# Antibody variants against an Andromedavirus tail assembly chaperone

The site on this Andromedavirus tail assembly chaperone posed a mixed chemical problem. Its helices and strands presented methionines and branched hydrocarbon side chains alongside glutamates, glutamines, lysines and a histidine. A binder had to cover the greasy surface while leaving the polar groups either a hydrogen-bond partner or access to water.

Target sequence: MDYLIKKSTQEITVMGRKIQVKNLSHGEKGSAMSIAMKIDPMSRTSSIDAMLLVTAQTAASIVDWDLVGEDGKKLPISVETLNNVLSPQFVEELIEVVQEKTQSGITESEKKA

Starting antibody Fv: VH: QVQLVQSGAEVKKPGASVKVSCKASGYIDDLDFINWMRQAPGQGLEWMGWIYNLNSDTTYADKFQGRVTFTLDTSISTAYMELSRLRSDDTAVYYCARQAVTQGFGPVVDIWGQGTLVTVSS VL: DVVMTQSPLSLPVTLGQPASISCRSSQSVSLTPKFSFLHWYLQKPGQSPQLLIYEASNRASGVPDRFSGSGSGTDFTLKISRVEAEDVGVYYCMQIFQSPPTFGQGTKLEIK

Predicted complex (target, then binder):
Amino acid sequence: MDYLIKKSTQEITVMGRKIQVKNLSHGEKGSAMSIAMKIDPMSRTSSIDAMLLVTAQTAASIVDWDLVGEDGKKLPISVETLNNVLSPQFVEELIEVVQEKTQSGITESEKKA
Amino acid sequence: QVQLVQSGAEVKKPGASVKVSCKASGYIDDLDFINWMRQAPGQGLEWMGWIYNLNSDTTYADKFQGRVTFTLDTSISTAYMELSRLRSDDTAVYYCARQAVTQGFGPVVDIWGQGTLVTVSS
Amino acid sequence: DVVMTQSPLSLPVTLGQPASISCRSSQSVSLTPKFSFLHWYLQKPGQSPQLLIYEASNRASGVPDRFSGSGSGTDFTLKISRVEAEDVGVYYCMQIFQSPPTFGQGTKLEIK
């Protein structure tokens, strides 16, 4: 059915761990933006937290992983896990690979008209 | 391919207001932003602020806070910038530009309108 | 605000020779060593700016491969391997990592 979102995944490797990733739906992109938008009540301005946006996009792009915590249980795929549980080095590499593999950059945003 | 087409040049007196339009001739994602920049003659680019297409949330650079208003009319795919209490140093070319935040990259300003010259002189 | 400093501000170049433009930010504009919110624009005479390089090193659609970008953190470079007459204009770097977005002062490239 051509009008449905294609639910395809691809596998990436980050520091020897295999992780399943996907492209974001429009709704998932909107949710990541909602997380990243900040309103400063003092200045009444909004801003985009670029770190949080990319982290939220990265978390939303992950379909599955076998990462476990100290208790041996699978870690939830979430912004909290990326920010507070995984090592900074692992998260840095994860972000880079996910962004490279699932995002085509600005040429894709020009969309074939 | 998306194009941003701006309204024509304007000549204004000090103290007046100007409203510049920016019409998209193609698909603009409601998750994108429209930025406004200006460039005084012989000078560099200056960011004035942005408007979020989804909900019309605005952010204005501090320098323009209180004098500028951004609006959207989504029914005709058009953004507007209105600058009030014009001064001679507001003479500039004003640009609208799309900031894309779609999947696959972080925020980037990728498509610019052709610019609108606003001249403020007595 | 993040201050973006370009060098040189004026760049006369002989046709066919290489050119290099530096952009330095007052704070890091990189999320990771390979992922920077730093973009380059060319404004040709009488035209609006056009995107040249995005995320420090990726060429925008239609940009010739004689243009390349590099750098991370606070130091970024745009290179033109062989300058052509159509490359004349003002080059700007822009960061959009921290609010507000800010531009460098511009580098005017001219054929001498």
């Amino acid at each position: 059915m051509d009008y449905l979102i294609k639910k395809s995944t691809q596998e990436i490797t980050v520091m020897g761990r295999k992780i399943q990733v996907k492209n974001l739906s429009h709704g998932e992109k909107g949710s990541a933006m909602s997380i990243a938008m900040k309103i400063d009540p003092m200045s009444r301005t909004s801003s985009i937290d670029a770190m949080l946006l990319v982290t939220a996009q990265t978390a939303a792009s992950i379909v599955d992983w076998d990462l476990v915590g100290e208790d041996g249980k699978k870690l939830p795929i979430s912004v909290e896990t990326l920010n507070n549980v995984l090592s900074p080095q692992f998260v840095e590499e994860l972000i880079e690979v996910v962004q490279e593999k699932t995002q085509s950059g600005i040429t894709e945003s020009e969309k074939k008209a | 391919q998306v194009q941003l087409v701006q309204s024509g040049a304007e000549v204004k007196k000090p103290g007046a207001s100007v409203k510049v339009s920016c019409k998209a001739s193609g698909y603009i994602d409601d998750l994108d932003f429209i930025n406004w920049m200006r460039q005084a003659p012989g000078q560099g680019l200056e960011w004035m602020g942005w408007i979020y297409n989804l909900n019309s949330d605005t952010t204005y650079a501090d320098k323009f806070q209180g004098r500028v208003t951004f609006t959207l009319d989504t029914s005709i795919s058009t953004a507007y910038m209105e600058l009030s209490r014009l001064r001679s140093d507001d003479t500039a070319v004003y640009y609208c530009a799309r900031q894309a935040v779609t999947q696959g990259f972080g925020p980037v300003v990728d498509i610019w309108g052709q610019g609108t010259l606003v001249t403020v002189s007595s | 605000d993040v201050v973006m400093t370009q060098s040189p501000l004026s760049l006369p170049v002989t046709l066919g020779q290489p050119a290099s433009i530096s952009c330095r930010s007052s704070q890091s504009v990189s999320l990771t060593p390979k992922f920077s919110f730093l973009h380059w624009y060319l404004q040709k005479p009488g035209q609006s700016p056009q995107l040249l390089i995005y995320e420090a090193s990726n060429r925008a659609s239609g940009v010739p491969d004689r243009f390349s970008g590099s750098g991370s953190g606070t130091d970024f470079t745009l290179k033109i391997s062989r300058v052509e007459a159509e490359d004349v204009g003002v080059y700007y770097c822009m960061q959009i990592f921290q609010s507000p977005p800010t531009f460098g002062q511009g580098t005017k490239l001219e054929i001498k």

Nothing was measured at the bench: every structure was computed, and every effect was judged from the predicted interface. Numbering is sequential along each chain and follows no antibody scheme. Binder residues are marked heavy or light, and all others belong to the target. Each mutant was built on and compared with the baseline, the best design up to that point.

## 1. Heavy F105L

Heavy F105, in CDR-H3, lay against target G105 and was changed to leucine. Predicted affinity was about the same, so the baseline stayed. The leucine only grazed Q99 and Q103, which suggested that the aromatic ring had offered no particular advantage in this pose.

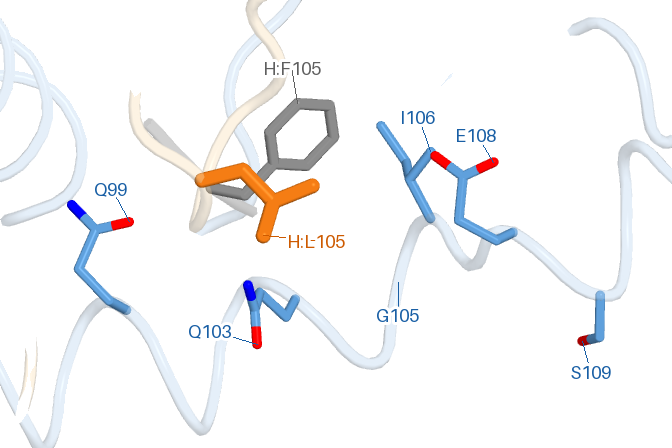
Heavy F105L near target Q99, Q103 and G105, with the old side chain in gray, the new one in orange and target residues in blue. Each close-up shows one of several predicted models, with close polar atoms joined by dashes; the description keeps to bonds found in a majority of the models.

## 2. Light K34A

Light K34, in CDR-L1, rested against target E96 and hydrogen-bonded to it through the backbone. Trimming it to alanine was predicted to weaken binding, and the edit was dropped. The mutant could not be placed reliably on the target. Alanine retains the backbone group, so the cost may have come from losing the lysine's packing and its positive charge beside the glutamate.

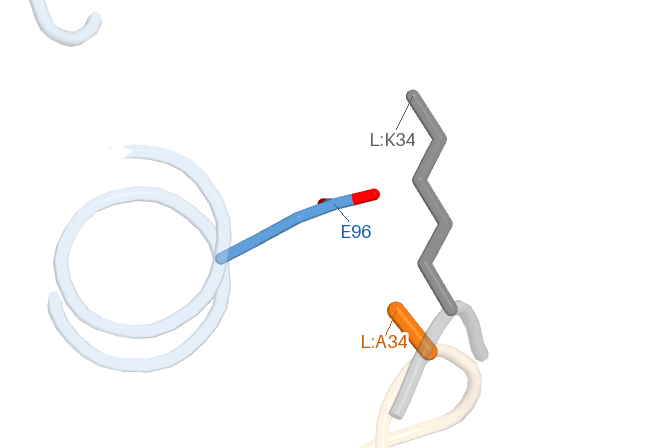
Light K34A beside target E96.

## 3. Light T32N

Asparagine replaced light T32, a CDR-L1 residue that touched target E92 and E96 and hydrogen-bonded to the latter. This mutant was predicted to bind far worse and was set aside. No dependable pose showed its contacts. Asparagine can also form hydrogen bonds, but it reaches farther and lacks threonine's methyl group, so the position probably depended on a particular shape against the helix.

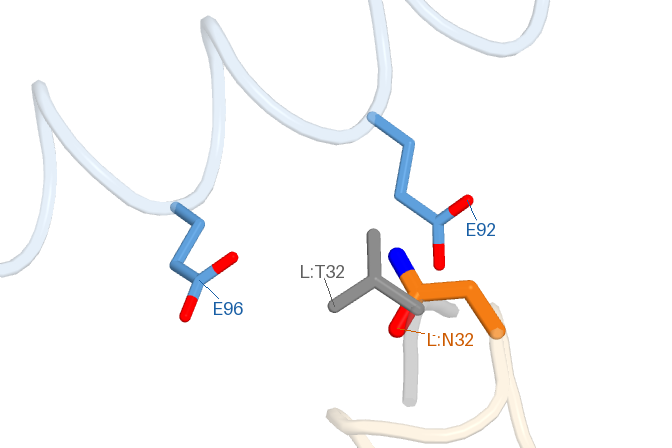
Light T32N with target E92 and E96.

## 4. Heavy D29G and D30S

Heavy D29 and D30, in CDR-H1, each hydrogen-bonded to target H26, and were changed to glycine and serine respectively. The pair was expected to reduce affinity, and neither edit was kept. The resulting pose was too uncertain to read. Removing the carboxylates near the histidine was a plausible cause, as was a looser loop with glycine, but the effects of the two edits could not be separated.

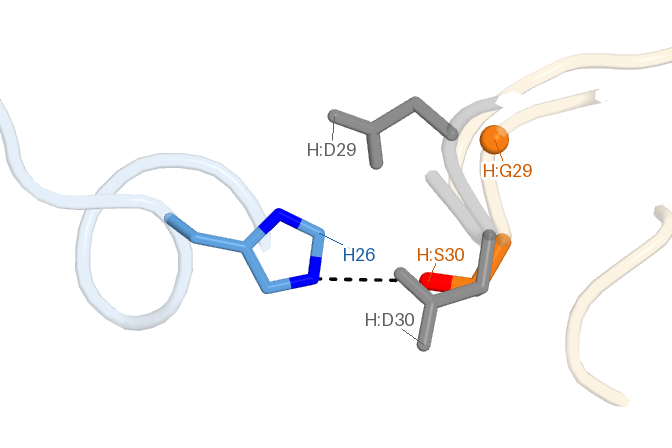
Heavy D29G and D30S beside target H26.

## 5. Heavy V101T

Heavy V101, in CDR-H3, sat against target M33 and was exchanged for threonine, which has a similar shape but carries a hydroxyl. Binding was predicted to be essentially unchanged, and valine stayed. The threonine made only marginal contact with M33 and Q57, so the extra polarity apparently neither found a useful partner nor cost much.

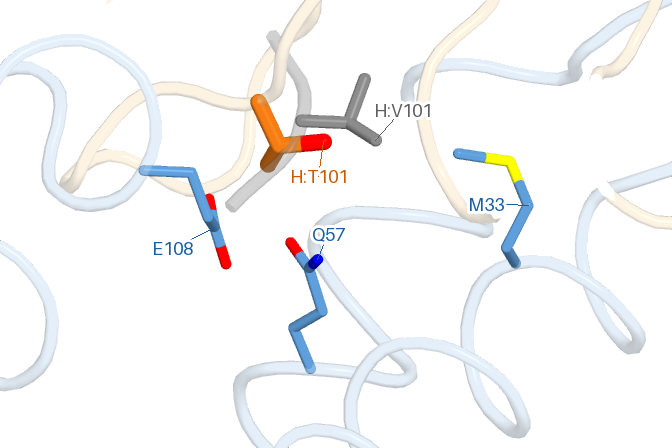
Heavy V101T near target M33 and Q57.

## 6. Light F35R

Arginine took the place of light F35, whose ring in CDR-L1 contacted target V54 and Q99. Predicted affinity was lower, and the baseline was retained. No trustworthy placement emerged for the mutant. A flexible, charged side chain was probably a poor substitute beside V54, where it would give up water without an obvious compensating partner.

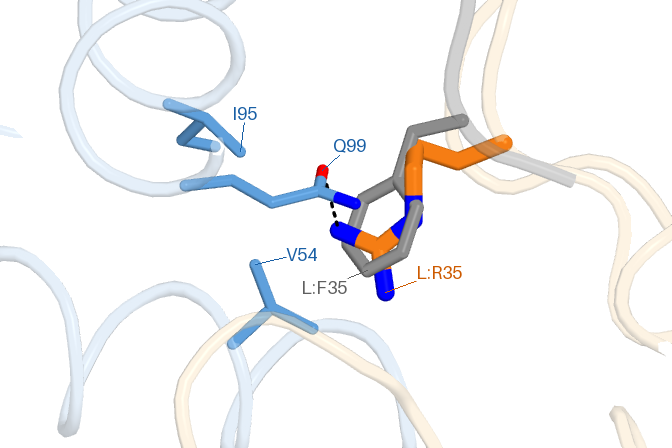
Light F35R among target V54, I95 and Q99.

## 7. Light L31V

Light L31, in CDR-L1, touched a hydrophobic patch formed by target M51, V54 and I95, and was shortened to valine. The mutant was predicted to bind far better and became the baseline.

The valine kept M51 and V54, and the pose shifted. Light T32 now reached I95, while heavy F105 settled against Q57 and Q99. Heavy Q103 lost its packing with L24, light F35 its packing with V54, and light K34 its backbone hydrogen bond to E96. The shorter side chain may have let the whole antibody seat more favorably, which would explain changes as far away as CDR-H3.

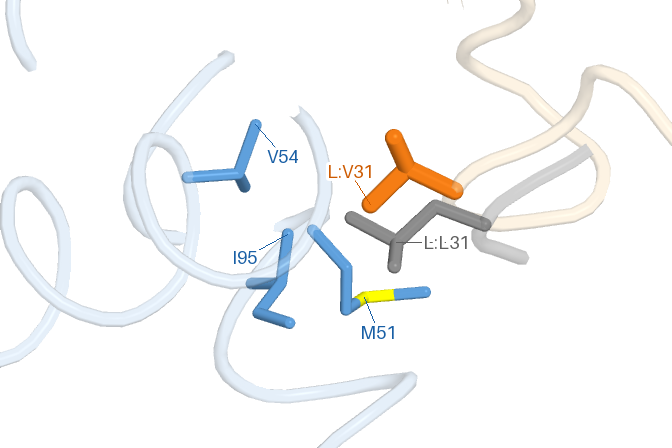
Light L31V with target M51, V54 and I95.

## 8. Heavy F33V and light F97W

Heavy F33, in CDR-H1, covered target M33, M37 and I48 and was reduced to valine. Light F97, in CDR-L3, contacted A50 and M51 and was enlarged to tryptophan. Together the edits were predicted to weaken binding greatly, and both were discarded.

The valine merely brushed M33 and I48, the tryptophan kept A50 and M51, and heavy F105 lost its packing against Q57. Uncovering the methionine-rich patch seemed the likelier cause, although a penalty from the bulkier tryptophan could not be excluded.

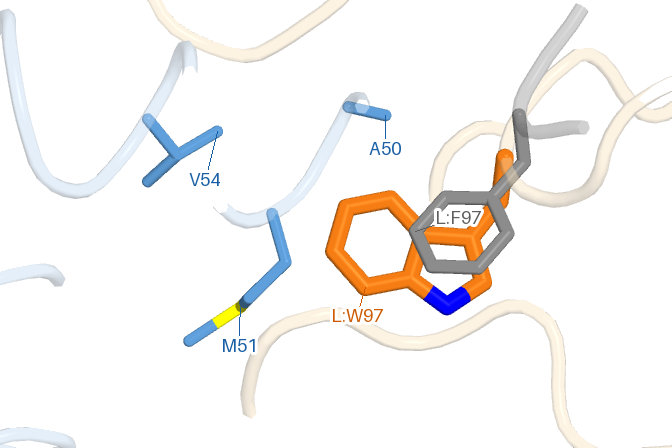
Light F97W near target A50, M51 and V54.

## 9. Heavy V101F and light P101Y

Heavy V101, still against target M33, became phenylalanine. Light P101, a CDR-L3 residue without persistent target contact, became tyrosine. Predicted affinity was much higher, and both edits entered the baseline.

The phenylalanine spanned K29, M33 and L53, whereas the tyrosine only skimmed I48. Heavy W50 gained M37 and S46, and heavy F105 gained T58. The side-chain hydrogen bond from heavy T59 to S46 disappeared, along with a salt bridge from light K34 to E100 and the packing of light F35 against E96. Broader hydrophobic coverage at heavy 101 would fit both this result and the neutral, valine-sized threonine, but neither edit was tested alone.

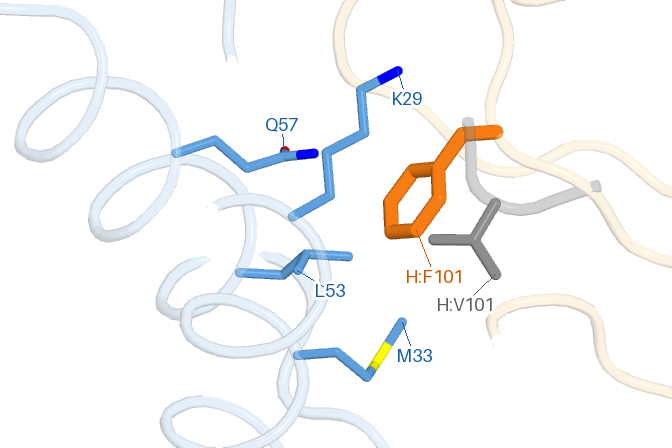
Heavy V101F among target K29, M33 and L53.

## 10. Heavy F105L and light F35L

Heavy F105 by now contacted target V54, Q57, T58, V98 and Q99, with a backbone hydrogen bond to Q57, and light F35 touched V54 and Q99. Changing both to leucine was expected to leave affinity about level, so the phenylalanines stayed.

Heavy L105 kept the hydrogen bond and its packing against Q57 and Q99, light L35 kept both partners, and heavy Q103 picked up S104. Set beside the arginine mutant, this suggested that light 35 needed hydrophobic character more than an aromatic ring.

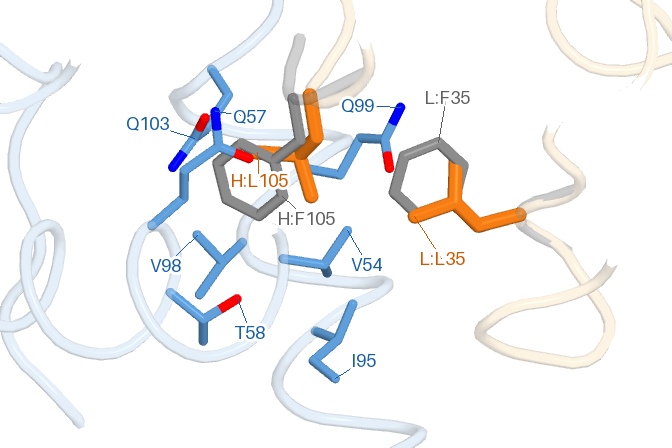
Heavy F105L and light F35L around target V54, Q57, T58, V98 and Q99.

## 11. Heavy P107L

Heavy P107, in CDR-H3, leaned on target L53 and was replaced with leucine. The edit was expected to enhance affinity and was carried forward.

The leucine retained L53 and extended to M33 and I48. New backbone hydrogen bonds ran from heavy G104 to K29 and from heavy F105 to Q99, while light E55 lost its hydrogen bond to Q99. The longer side chain probably filled hydrophobic space between the target's helices and strand. Removing proline's ring may also have freed the loop to position its backbone better.

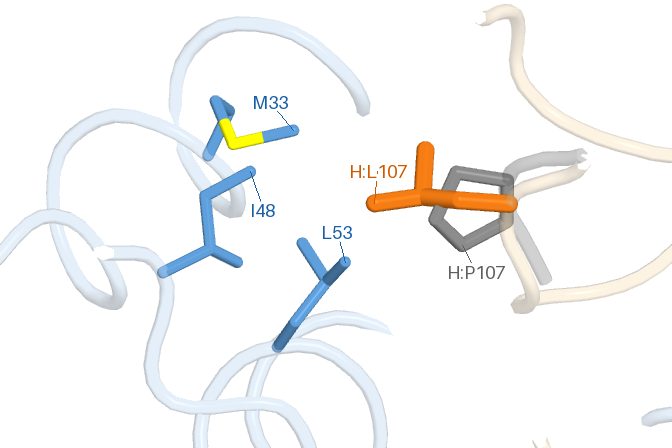
Heavy P107L with target M33, I48 and L53.

## 12. Heavy F105L

In the new baseline, heavy F105 touched target L24, V54, Q57, T58, V98 and Q99, and its backbone bonded to both glutamines. With leucine there, the mutant was predicted to bind about equally well and was not adopted.

Leucine gave up L24 and T58 but preserved the rest, including the hydrogen bonds. Light F35 gained I95, and light E55 regained its bond to Q99. As in the earlier leucine mutants, the ring appeared dispensable, perhaps because an aliphatic side chain covered enough of the same surface.

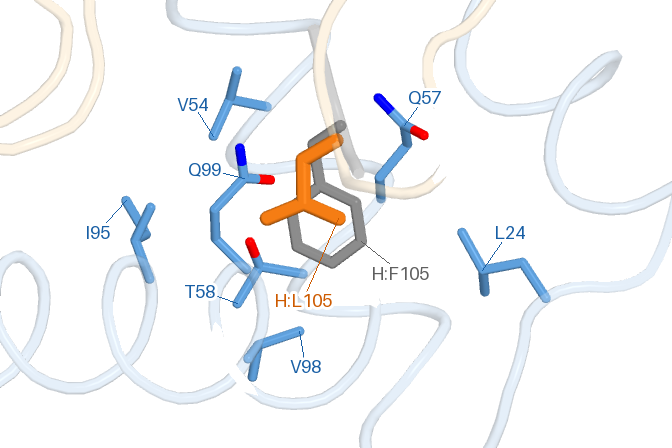
Heavy F105L among target L24, V54, Q57, T58, V98 and Q99.

## 13. Heavy R98K

Heavy R98, at the base of CDR-H3, had bonded to the backbone of target S109 in the starting design but now only grazed K112. Substituting lysine made no clear difference to predicted affinity, and arginine remained. The lysine found no lasting target contact, consistent with a charge-preserving exchange at the edge of the interface.

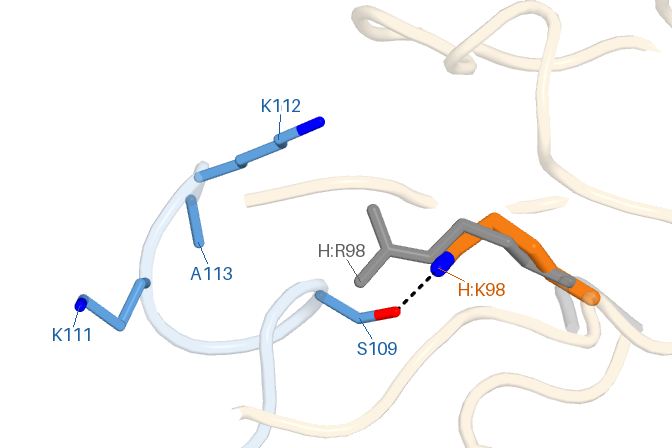
Heavy R98K near target S109 and K112.

## 14. Heavy D110S and light P33I

Serine replaced heavy D110, a CDR-H3 residue in faint contact with target K112 and A113. Isoleucine replaced light P33, which lay against E92 from CDR-L1. The combination was predicted neither to strengthen nor to weaken binding appreciably, and the baseline held.

The serine had no stable target partner, while the isoleucine's backbone hydrogen-bonded to E92 and E96. Replacing proline frees a backbone NH, but the new bonds may only have repaid the cost of shedding water. The two edits could also have offset each other.

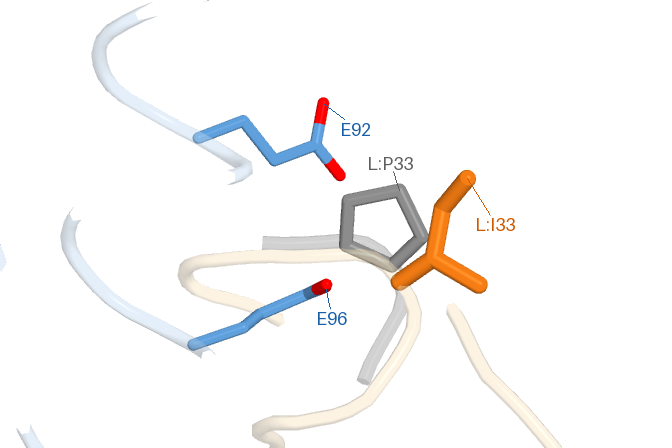
Light P33I beside target E92 and E96.

## 15. Heavy D30E

Heavy D30, hydrogen-bonded to target H26, was lengthened to glutamate. Predicted affinity stayed roughly where it was, and the edit was left out. The glutamate rested against H26 without the hydrogen bond. That particular bond therefore seemed unnecessary, at least while the negative charge and neighboring heavy D29 remained.

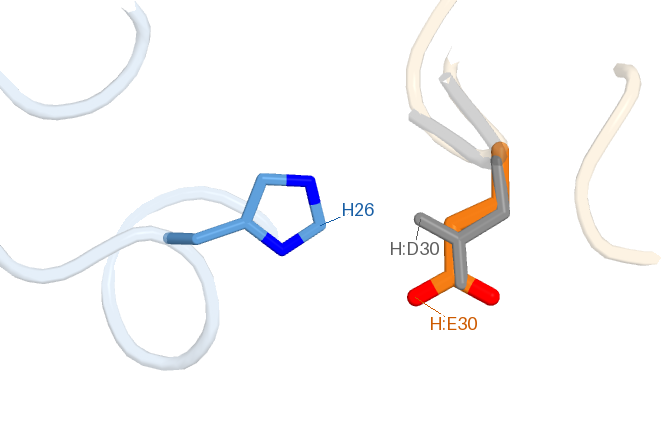
Heavy D30E next to target H26.

## 16. Heavy D110E

Heavy D110, with its glancing contacts to target K112 and A113, was changed to glutamate. The mutant was predicted to bind much like the baseline, which was kept. Despite its longer reach, the glutamate formed no persistent contact, possibly because the lysine's terminal loop was too mobile and exposed to hold a salt bridge.

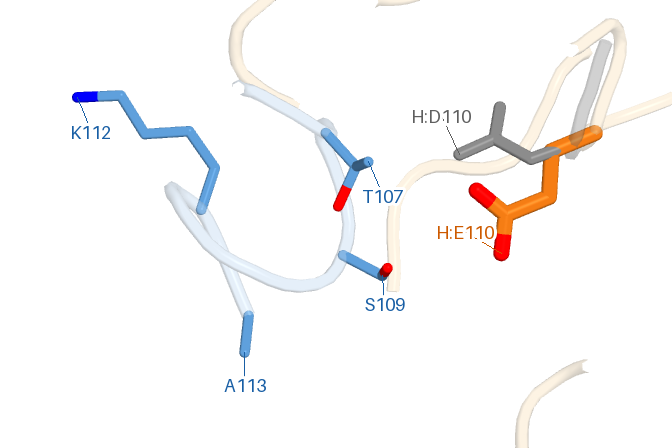
Heavy D110E near target K112 and A113.

## 17. Light Y54T

Light Y54, a framework residue, had touched target I106 at the start but no longer had a regular partner. Replacing it with threonine was expected to have little effect on affinity, and tyrosine was retained. Threonine also made no consistent contact, so the position probably lay outside the working interface.

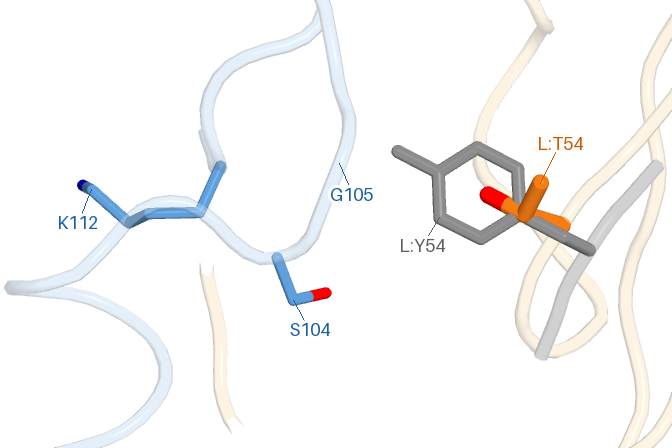
Light Y54T near target S104, G105 and K112.

## The best-ranked design

Mutant 11 ranked best overall, carrying light L31V, light P101Y, heavy V101F and heavy P107L. It was predicted to bind far better than the starting design, and its interface was modelled with confidence.

Final sequence: VH: QVQLVQSGAEVKKPGASVKVSCKASGYIDDLDFINWMRQAPGQGLEWMGWIYNLNSDTTYADKFQGRVTFTLDTSISTAYMELSRLRSDDTAVYYCARQAFTQGFGLVVDIWGQGTLVTVSS VL: DVVMTQSPLSLPVTLGQPASISCRSSQSVSVTPKFSFLHWYLQKPGQSPQLLIYEASNRASGVPDRFSGSGSGTDFTLKISRVEAEDVGVYYCMQIFQSPYTFGQGTKLEIK

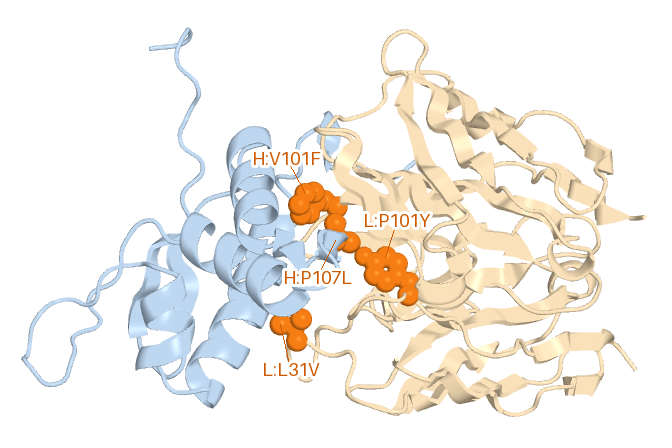
The whole final complex, with the target in pale blue, the binder in pale orange and the side chains that differ from the start as orange spheres.

## What this target wants from a binder

The predictions favored generous hydrophobic coverage of target M33, M37, I48 and L53. Heavy F33, W50, Y52 and F101 supplied aromatic rings, and heavy L107 added aliphatic reach. Only the leucine's benefit was isolated, since heavy F101 arrived together with light Y101. Against target M51 and V54, a smaller side chain was preferred, with valine well ahead of leucine at light 31.

Heavy 105 and light 35, near target V54 and Q99, accepted either phenylalanine or leucine, with the backbone of heavy 105 bonding to Q57 and Q99. On the polar surface, the predictions favored keeping light T32 and K34 beside E96, and acidic residues at heavy 29 and 30 beside H26. Edits at the peripheral heavy 98, heavy 110 and light 54 offered no evident gain.

The changes to avoid, on these predictions, were asparagine at light 32, alanine at light 34, arginine at light 35, removing the acids at heavy 29 and 30 together, and shrinking heavy F33 while enlarging light F97.